# A nanobody against a polyhydroxyalkanoic acid system protein

The target, a polyhydroxyalkanoic acid system protein from Pseudomonadota: MADLHILREHSLGFAAARKIAFQWAEQAEQDFDMECTYVEGEGLDEVIFKRSGVSGMLQVSDSKFELSAKLGFLLGAFKDKIEAEIVKNLDQLLKPKAAAKAGAKKK

The starting nanobody: EVQLVESGGGLVQAGGSLRLSCAASGSIFSISFMGWYRQAPGKQRVVVASIRDYEQEQYSNSVKGRFTISRDNAKNTVYLQMNSLKPEDTAVYYCWLLLGGSKFYWGQGTQVTVSS

Structure prediction before any mutation:
Amino acid sequence: MADLHILREHSLGFAAARKIAFQWAEQAEQDFDMECTYVEGEGLDEVIFKRSGVSGMLQVSDSKFELSAKLGFLLGAFKDKIEAEIVKNLDQLLKPKAAAKAGAKKK
Amino acid sequence: EVQLVESGGGLVQAGGSLRLSCAASGSIFSISFMGWYRQAPGKQRVVVASIRDYEQEQYSNSVKGRFTISRDNAKNTVYLQMNSLKPEDTAVYYCWLLLGGSKFYWGQGTQVTVSS
Repeated sequence: MADLHILREHSLGFAAARKIAFQWAEQAEQDFDMECTYVEGEGLDEVIFKRSGVSGMLQVSDSKFELSAKLGFLLGAFKDKIEAEIVKNLDQLLKPKAAAKAGAKKK
Repeated sequence: EVQLVESGGGLVQAGGSLRLSCAASGSIFSISFMGWYRQAPGKQRVVVASIRDYEQEQYSNSVKGRFTISRDNAKNTVYLQMNSLKPEDTAVYYCWLLLGGSKFYWGQGTQVTVSS
């Protein structure tokens, strides 16, 4: 059973959603030293991510982002920190349309 | 250490069926995800299907309705039932699995060739 399971629905369209998933994978490599493998499909892409003590998959489709991770050998505050950063990074990329910092992207 | 052995590939005429199997052996602690990717000659490896530890199945649109992924946890085996095969399904099919503790394993692949 996965230790972390995150589901986020979206109506961005698949092209925009896969761009976000790719950005997520790049940030995970840069910020958390994860090894990420991006595999494309028709209407379903998968990002395999792993590092010492962490393994998981981000699946992206035209309607949702779904992330599942095992944090199996991590305990205590270190596990909590990793979990929080994964959730935070995904949620930052999926911010509601009215993101204050990105005010120049529309209107 | 974990070893993956695919079987069930071969040559089949369009419209036919094949069932791929992938058995995992070795020091298997727990399996979270299992799935299939495929690689046609000169092309990138692409998603075919995956199955989660909750037995939720996901499929690439190109195979949805024709292929069915399943797993037998007692045998540490994942299957891919491929029906209504088309020439564009010709590829090397790789099973994979993701274990707890950040270990990702690939099989050696099994060739599927669909003739018209």

The site is mainly a face of target strands, with nonpolar I48 and M57 among polar E46, S55, Q59, S68 and K70. The nanobody meets it with its CDR loops and framework. Numbering runs sequentially along each chain, not by an antibody scheme.

All structures and effects on binding here are computed, not measured. Every replacement is in the binder, and each design is compared with the parent, the best design so far.

## CDR3 and the target strands

A design replaces L with Y at position 98, G with A at 101 and S with A at 102. L98 rests on target S55 and G56, G101 grazes S55, and S102 hydrogen-bonds to the target R51 backbone. Does this compromise recognition?

Yes, predicted recognition suffers. Y98 adds hydrogen bonds to target S55 and G56, while A101 reaches target M1 and A102 reaches K50 and S55. These new contacts do not explain the decline.

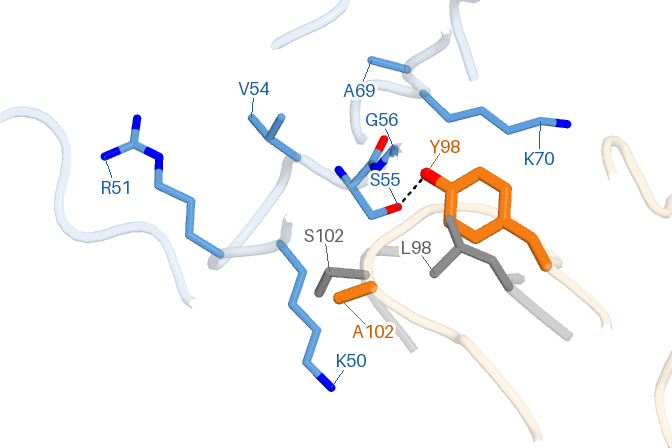
L to Y at 98 and S to A at 102 near target K50, S55 and G56, with old side chains gray, new ones orange and target residues blue. In every panel, a dashed line is a polar contact in that particular model; the text follows the consensus of the predictions, so the two can differ.

Now G becomes D at position 101 and F becomes G at 104. G101 grazes target S55, and F104 lies against target I48. Will the target be bound less tightly?

No, more tightly in the prediction, and this becomes the parent. Neither new residue makes a firm contact, but binder W96 now reaches target I48. Removing the ring may let the loop settle differently, though the replacements cannot be separated.

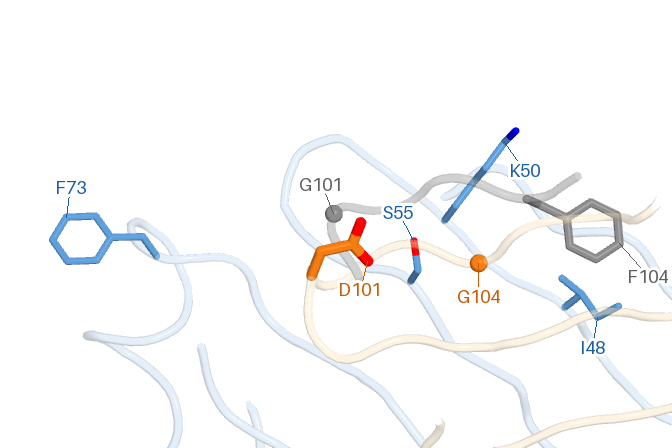
F to G at 104 and G to D at 101, with target I48, K50, S55 and F73.

## Around target M57 and Q59

Consider F to Y at position 33 in CDR1, with K to R at 103. F33 covers target M57 and Q59, while K103 only brushes target S55. Is the pair expected to enhance or reduce affinity?

It is expected to reduce it. Y33 keeps target M57 and hydrogen-bonds to E46 and Q59, and R103 stays peripheral. The hydroxyl's bonds may not repay the cost of shedding water.

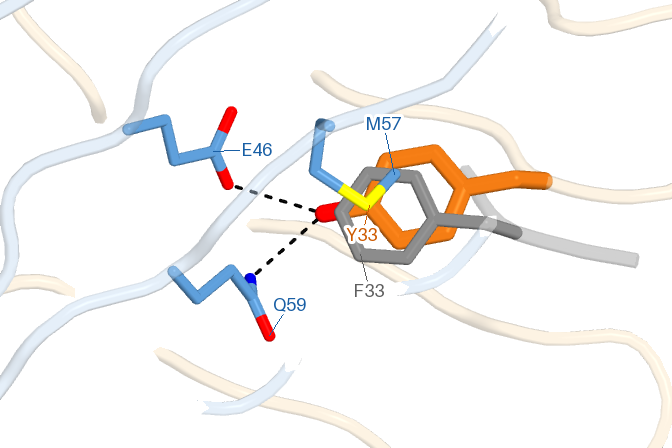
F to Y at 33, with target E46, M57 and Q59.

Take R to S at position 52 in CDR2 and L to Y at 99. R52 forms a salt bridge with target E66 and hydrogen-bonds to Q59 and S68. L99 skims target K70. Would binding be unaffected?

No, predicted binding drops. Neither new residue holds a contact, and binder L98 and S102 leave target K70. Serine's short reach may matter in this pose, but the tyrosine could equally be responsible.

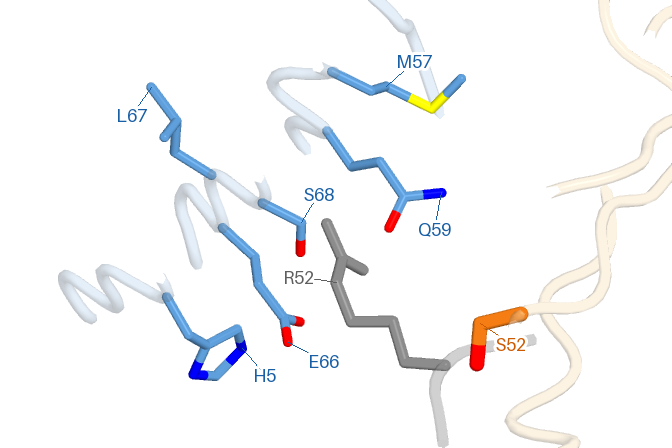
R to S at 52, with target Q59, E66 and S68.

Suppose W becomes L at position 96 and L becomes I at 98. W96 spans target I48 and M57, and L98 meets target S55, A69 and K70. Is recognition compromised?

Yes, severely, according to the prediction. L96 keeps only target I48, and I98 makes just glancing contacts. A smaller side chain at 96 and a differently branched one at 98 probably fit the surface less well.

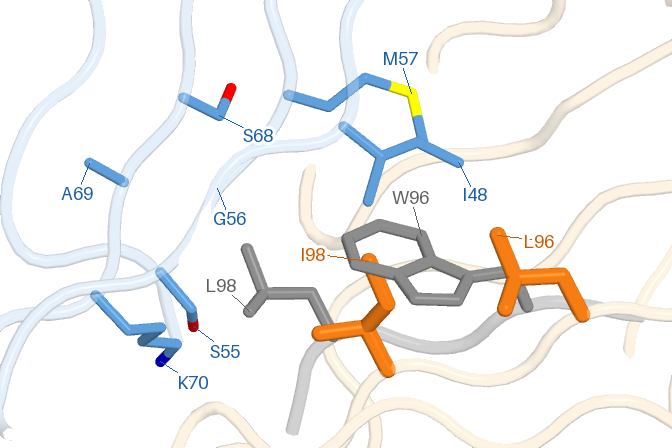
W to L at 96 and L to I at 98, with target I48, S55, M57 and K70.

Another design has F to L at position 33, Y to R at 59 and G to R at 104. F33 covers target M57 and Q59, Y59 brushes target L44, and G104 brushes target S55. Will binding be less tight?

Yes, it is predicted to be far weaker. The complex cannot be modelled reliably, so no contacts are available to single out a cause.

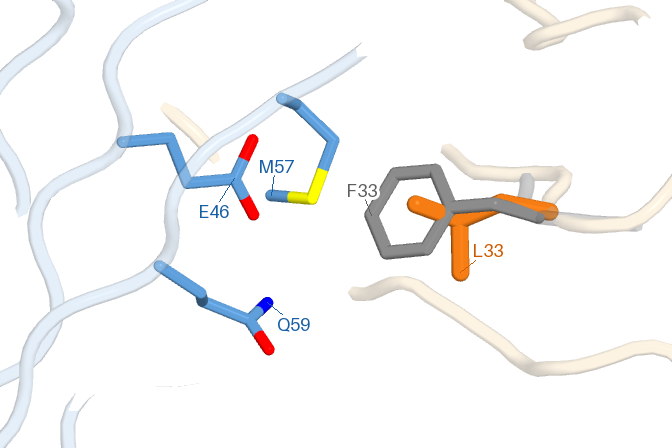
F to L at 33, laid onto the parent's pose, with target E46, M57 and Q59.

## Around target K70

G becomes D at position 100, where the glycine lightly touches target M1 and K70. Should this enhance or reduce affinity?

It is expected to enhance it, and the design becomes the parent. D100 forms a salt bridge with target K70, and binder S102 gains target L71. Pairing opposite charges is the likely benefit of this lone replacement.

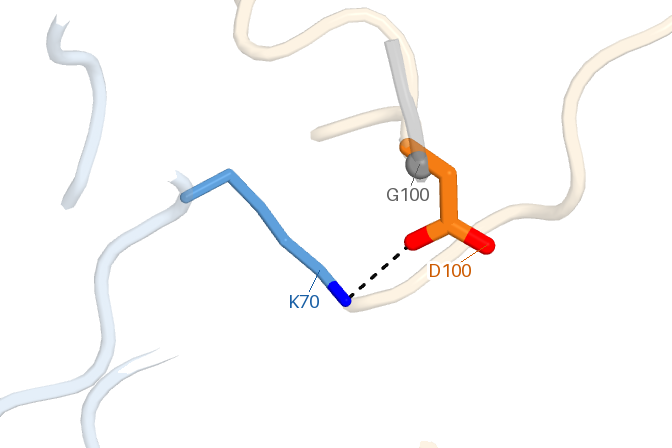
G to D at 100, with target K70.

Next come Q to F at position 58 and L to K at 98. Q58 contacts target L44 and hydrogen-bonds to Q59, while L98 lies against target S55 and K70. Would these leave binding unaffected?

No, predicted binding falls sharply, and no dependable pose emerges. A lysine beside target K70 could be repelled, and phenylalanine cannot keep glutamine's hydrogen bond, but both explanations are conjecture.

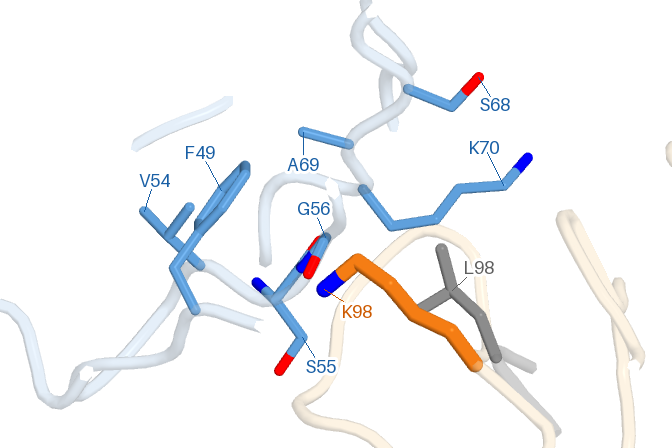
L to K at 98, laid onto the parent's pose, with target S55, G56 and K70.

A design combines S to F at position 32, S to G at 102 and G to L at 104. S32 grazes target K70, S102 meets target S55, K70 and L71, and G104 grazes S55. Does recognition suffer?

No, predicted recognition improves, giving a new parent with a shifted pose. F32 spreads over target S55, S68, A69 and K70, L104 meets target I48 and K50, and G102 makes only light contact. Binder D53 now pairs with target K70, while D100 simply rests against it. Added nonpolar coverage probably helps, though no single replacement can be credited.

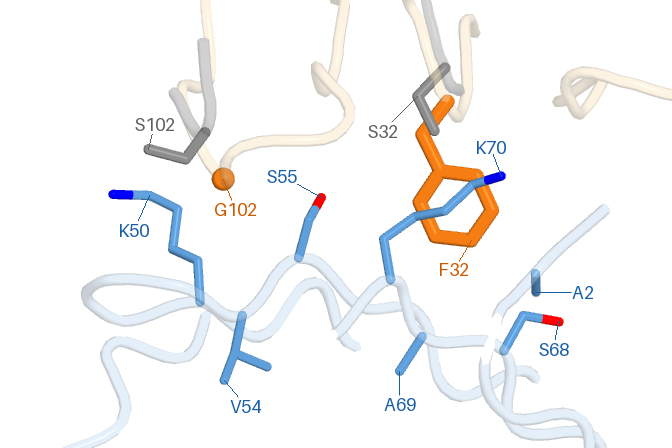
S to F at 32 and S to G at 102, with the old binder laid onto the new pose beside target S55, S68, A69 and K70.

## Target I48 and the neighbouring strands

Let W become H at position 96 and D become S at 100. W96 bridges target I48 and M57, and D100 touches target K70. Will the target be held less tightly?

Yes, much less tightly in the model. H96 loses target M57, and S100 still touches target K70 but lacks a charge. The smaller, more polar ring plausibly suits this nonpolar patch poorly.

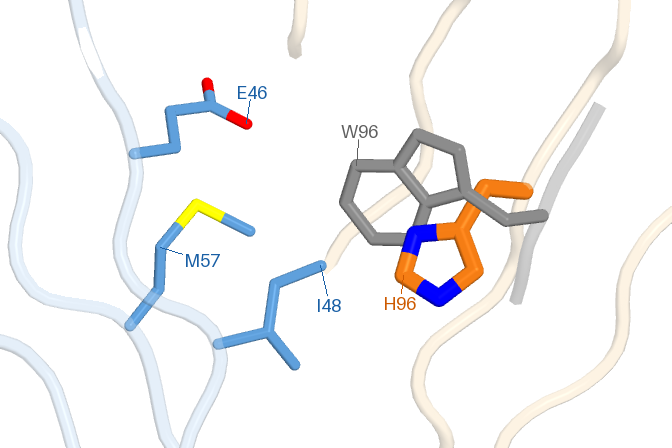
W to H at 96, with target E46, I48 and M57.

Consider F to Y at position 33, Y to F at 59 and L to I at 98. F33 sits on target M57 and S68, Y59 skims target L44, and L98 touches target I48. Is affinity expected to rise or fall?

It is expected to fall steeply. Each new residue keeps its partners, but binder W96 loses target I48, L99 its backbone bond to target S55, and L104 target K50. Even conservative replacements seem able to unsettle CDR3.

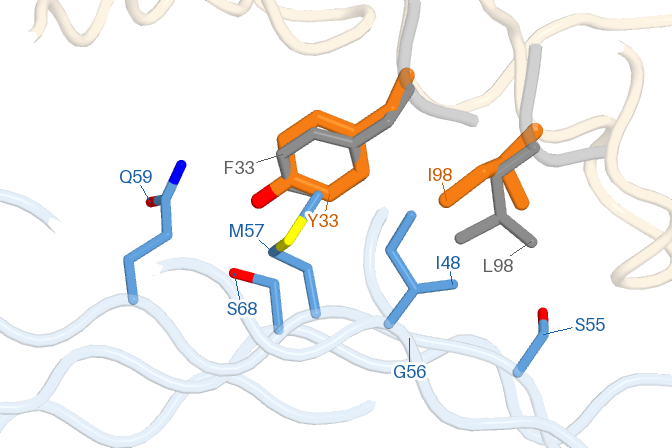
F to Y at 33 and L to I at 98, with target I48, M57 and S68.

Now I becomes D at position 28, R becomes N at 52 and Q becomes S at 58. I28 has no lasting contact, R52 hydrogen-bonds to target S68, and Q58 to target Q59 and E66. Would binding be unaffected?

Yes, predicted binding is essentially the same, so the parent stays. D28 and N52 hold no contacts, and S58 keeps target Q59. The lost bonds may be worth little, or be offset by binder D100 regaining its salt bridge with target K70.

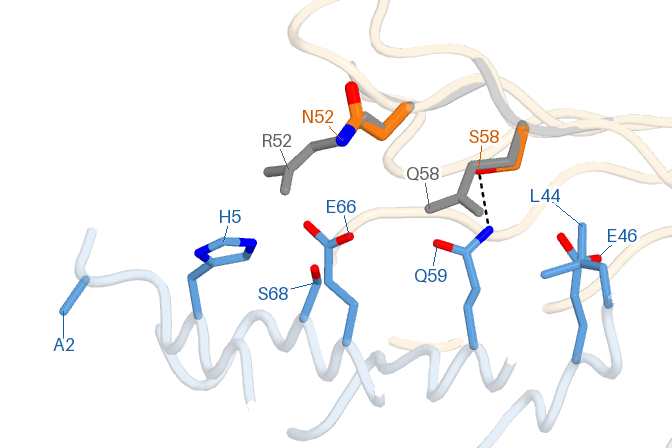
Q to S at 58 and R to N at 52, with target Q59, E66 and S68.

## The length of CDR3

Take W to F at position 96, D to T at 101 and G to Q at 102. W96 spans target I48 and M57, D101 touches target F73, and G102 skims target K50, V54 and S55. Is recognition compromised?

No, predicted recognition is about the same, and the parent is kept. T101 only grazes target S55, while Q102 adds hydrogen bonds to target G53 and S55. Unlike leucine or histidine, F96 reaches both target I48 and M57, suggesting that this span is what counts.

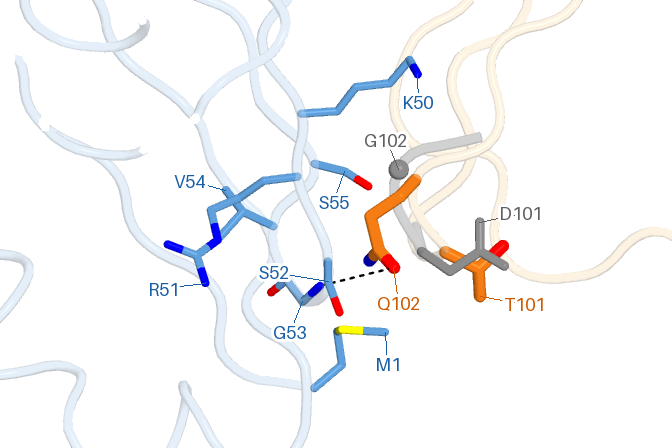
G to Q at 102 and D to T at 101, with target G53, V54 and S55.

D becomes V at position 101, where the aspartate lies against target F73. Will binding be less tight?

No, it is predicted to be about equally tight, and the parent stays. V101 also touches target F73, so the charge here appears dispensable.

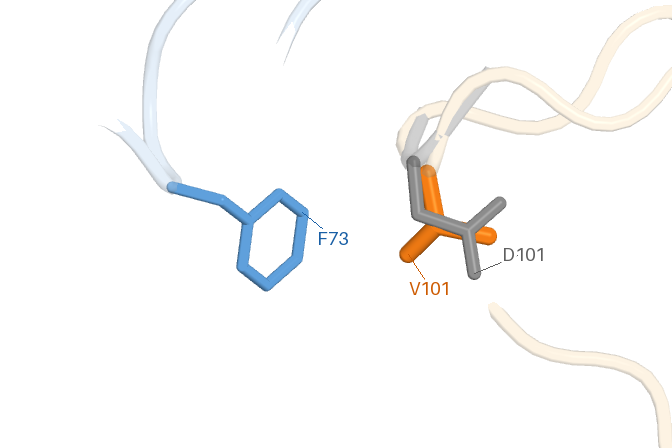
D to V at 101, with target F73.

## CDR1 and the flanks of CDR3

Suppose F becomes E at position 32, F becomes M at 33 and L becomes T at 98. F32 covers target S55, S68, A69 and K70, F33 meets target M57 and S68, and L98 meets target I48. Should this enhance or reduce affinity?

A large reduction is expected. E32 keeps only target K70, taking over the salt bridge from binder D53. M33 touches target G56 and M57, and T98 holds nothing. Exchanging one charge pair for another probably cannot repay the lost packing.

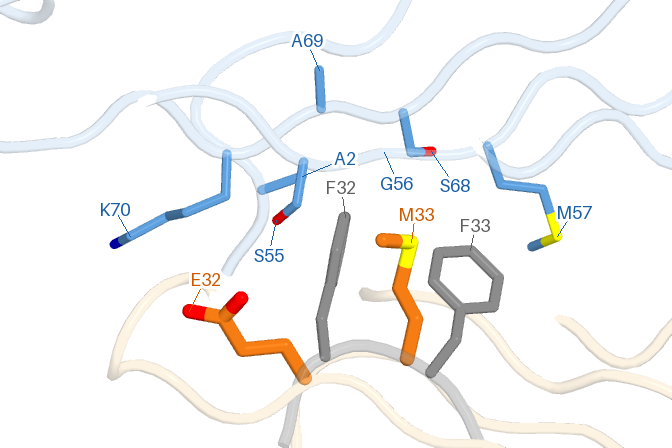
F to E at 32 and F to M at 33, with target S55, M57, S68 and K70.

A design has F to T at position 33 and L to N at 104. F33 rests on target M57 and S68, and L104 on target I48 and K50. Would binding be unaffected?

No, predicted binding drops a long way. T33 retains only target M57, N104 merely brushes target K50, and binder D53 loses its salt bridge. In this pose, small polar side chains probably leave too much surface uncovered.

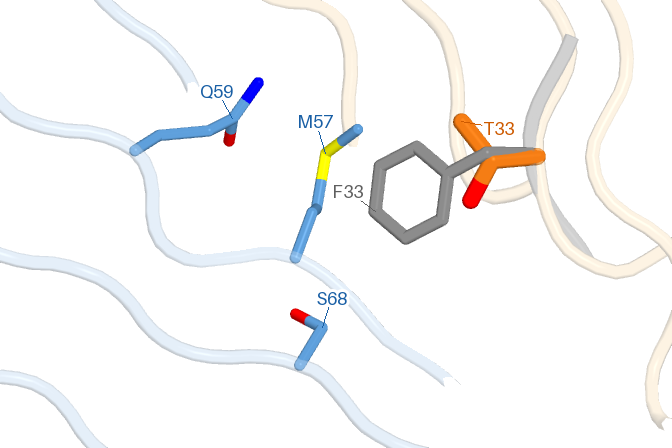
F to T at 33, with target M57, Q59 and S68.

L becomes I at position 98, alone this time. The leucine contacts target I48. Does recognition suffer?

Yes, it is predicted to suffer greatly. I98 still meets target I48, but binder W96 loses that contact and F32 loses target S55. Branching next to the backbone may displace these neighbours, and this replacement could account for both earlier declines involving I98.

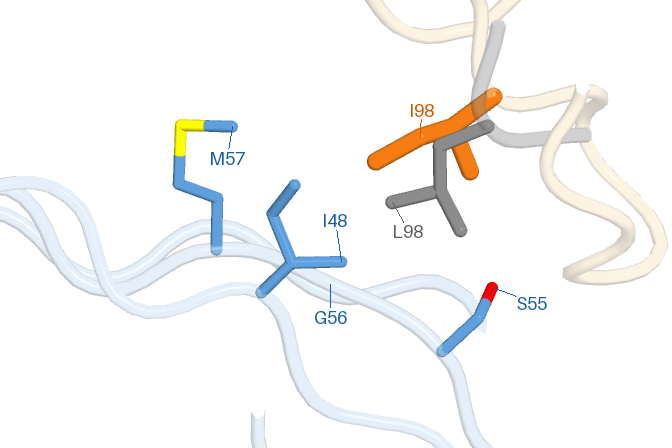
L to I at 98, with target I48, S55, G56 and M57.

## CDR2 and the rim of the site

R becomes T at position 52, where the arginine hydrogen-bonds to target S68. Will the target be bound less tightly?

No, about as tightly in the prediction, so the parent stays. T52 makes no lasting contact, while binder D100 pairs with target K70. As the asparagine design suggested, arginine seems optional in the shifted pose.

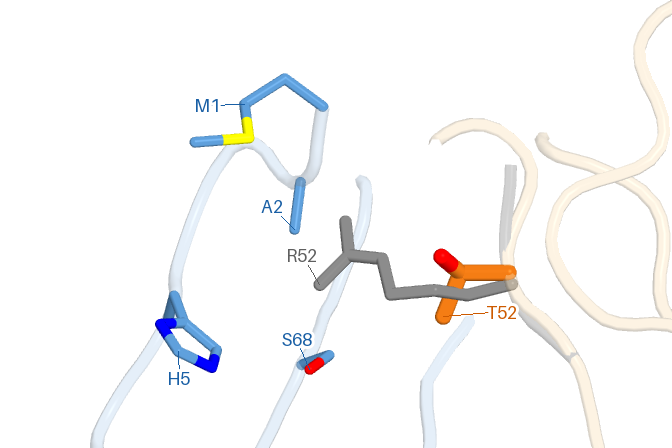
R to T at 52, with target H5 and S68.

Consider Y to S at position 54 and D to E at 101. Y54 touches target M1, and D101 touches target F73. Is the pair expected to enhance or reduce affinity?

It is expected to do neither, and the parent is retained. S54 lets go of target M1, while E101 keeps target F73. These loop contacts probably contribute little.

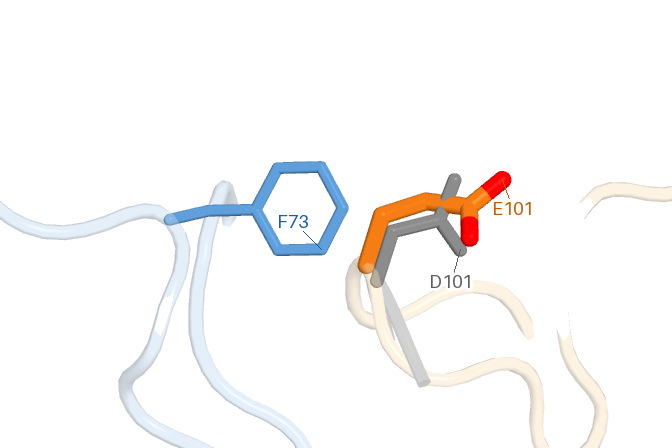
D to E at 101, with target F73.

## What the target wants

The best design overall carries S to F at position 32, G to D at 100, G to D at 101, S to G at 102 and F to L at 104. It is predicted to bind far better than the start, with a confidently modelled interface.

Its sequence: EVQLVESGGGLVQAGGSLRLSCAASGSIFSIFFMGWYRQAPGKQRVVVASIRDYEQEQYSNSVKGRFTISRDNAKNTVYLQMNSLKPEDTAVYYCWLLLDDGKLYWGQGTQVTVSS

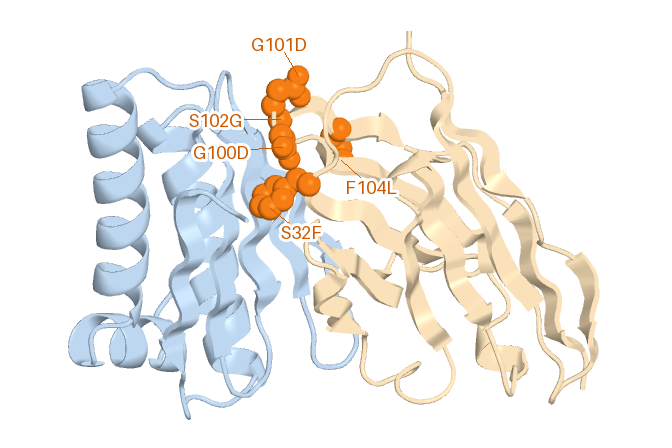
The final complex, with the target pale blue, the binder pale orange and side chains that differ from the start as orange spheres.

The predictions favor nonpolar coverage of the target's strands. That means F at binder position 32 over target S55 and K70, F at 33 over M57 and S68, W or F at 96 across I48 and M57, and L at 98 and 104 beside I48. The evidence is firmest for L98, since the others were changed only in combination.

They also favor acidic side chains near target K70, as with binder D100 and D53. Binder Y37 and S50 at target E46, and V47 and N61 along target E40 to E42, complete the modelled interface but were never varied. Binder positions 28, 52, 54, 101 and 102 appear tolerant in the final pose.

The predictions argue against replacing L98, even with isoleucine, and against shrinking or polarizing the side chains that cover the strands. Extra hydrogen bonds alone are no sign of better predicted binding.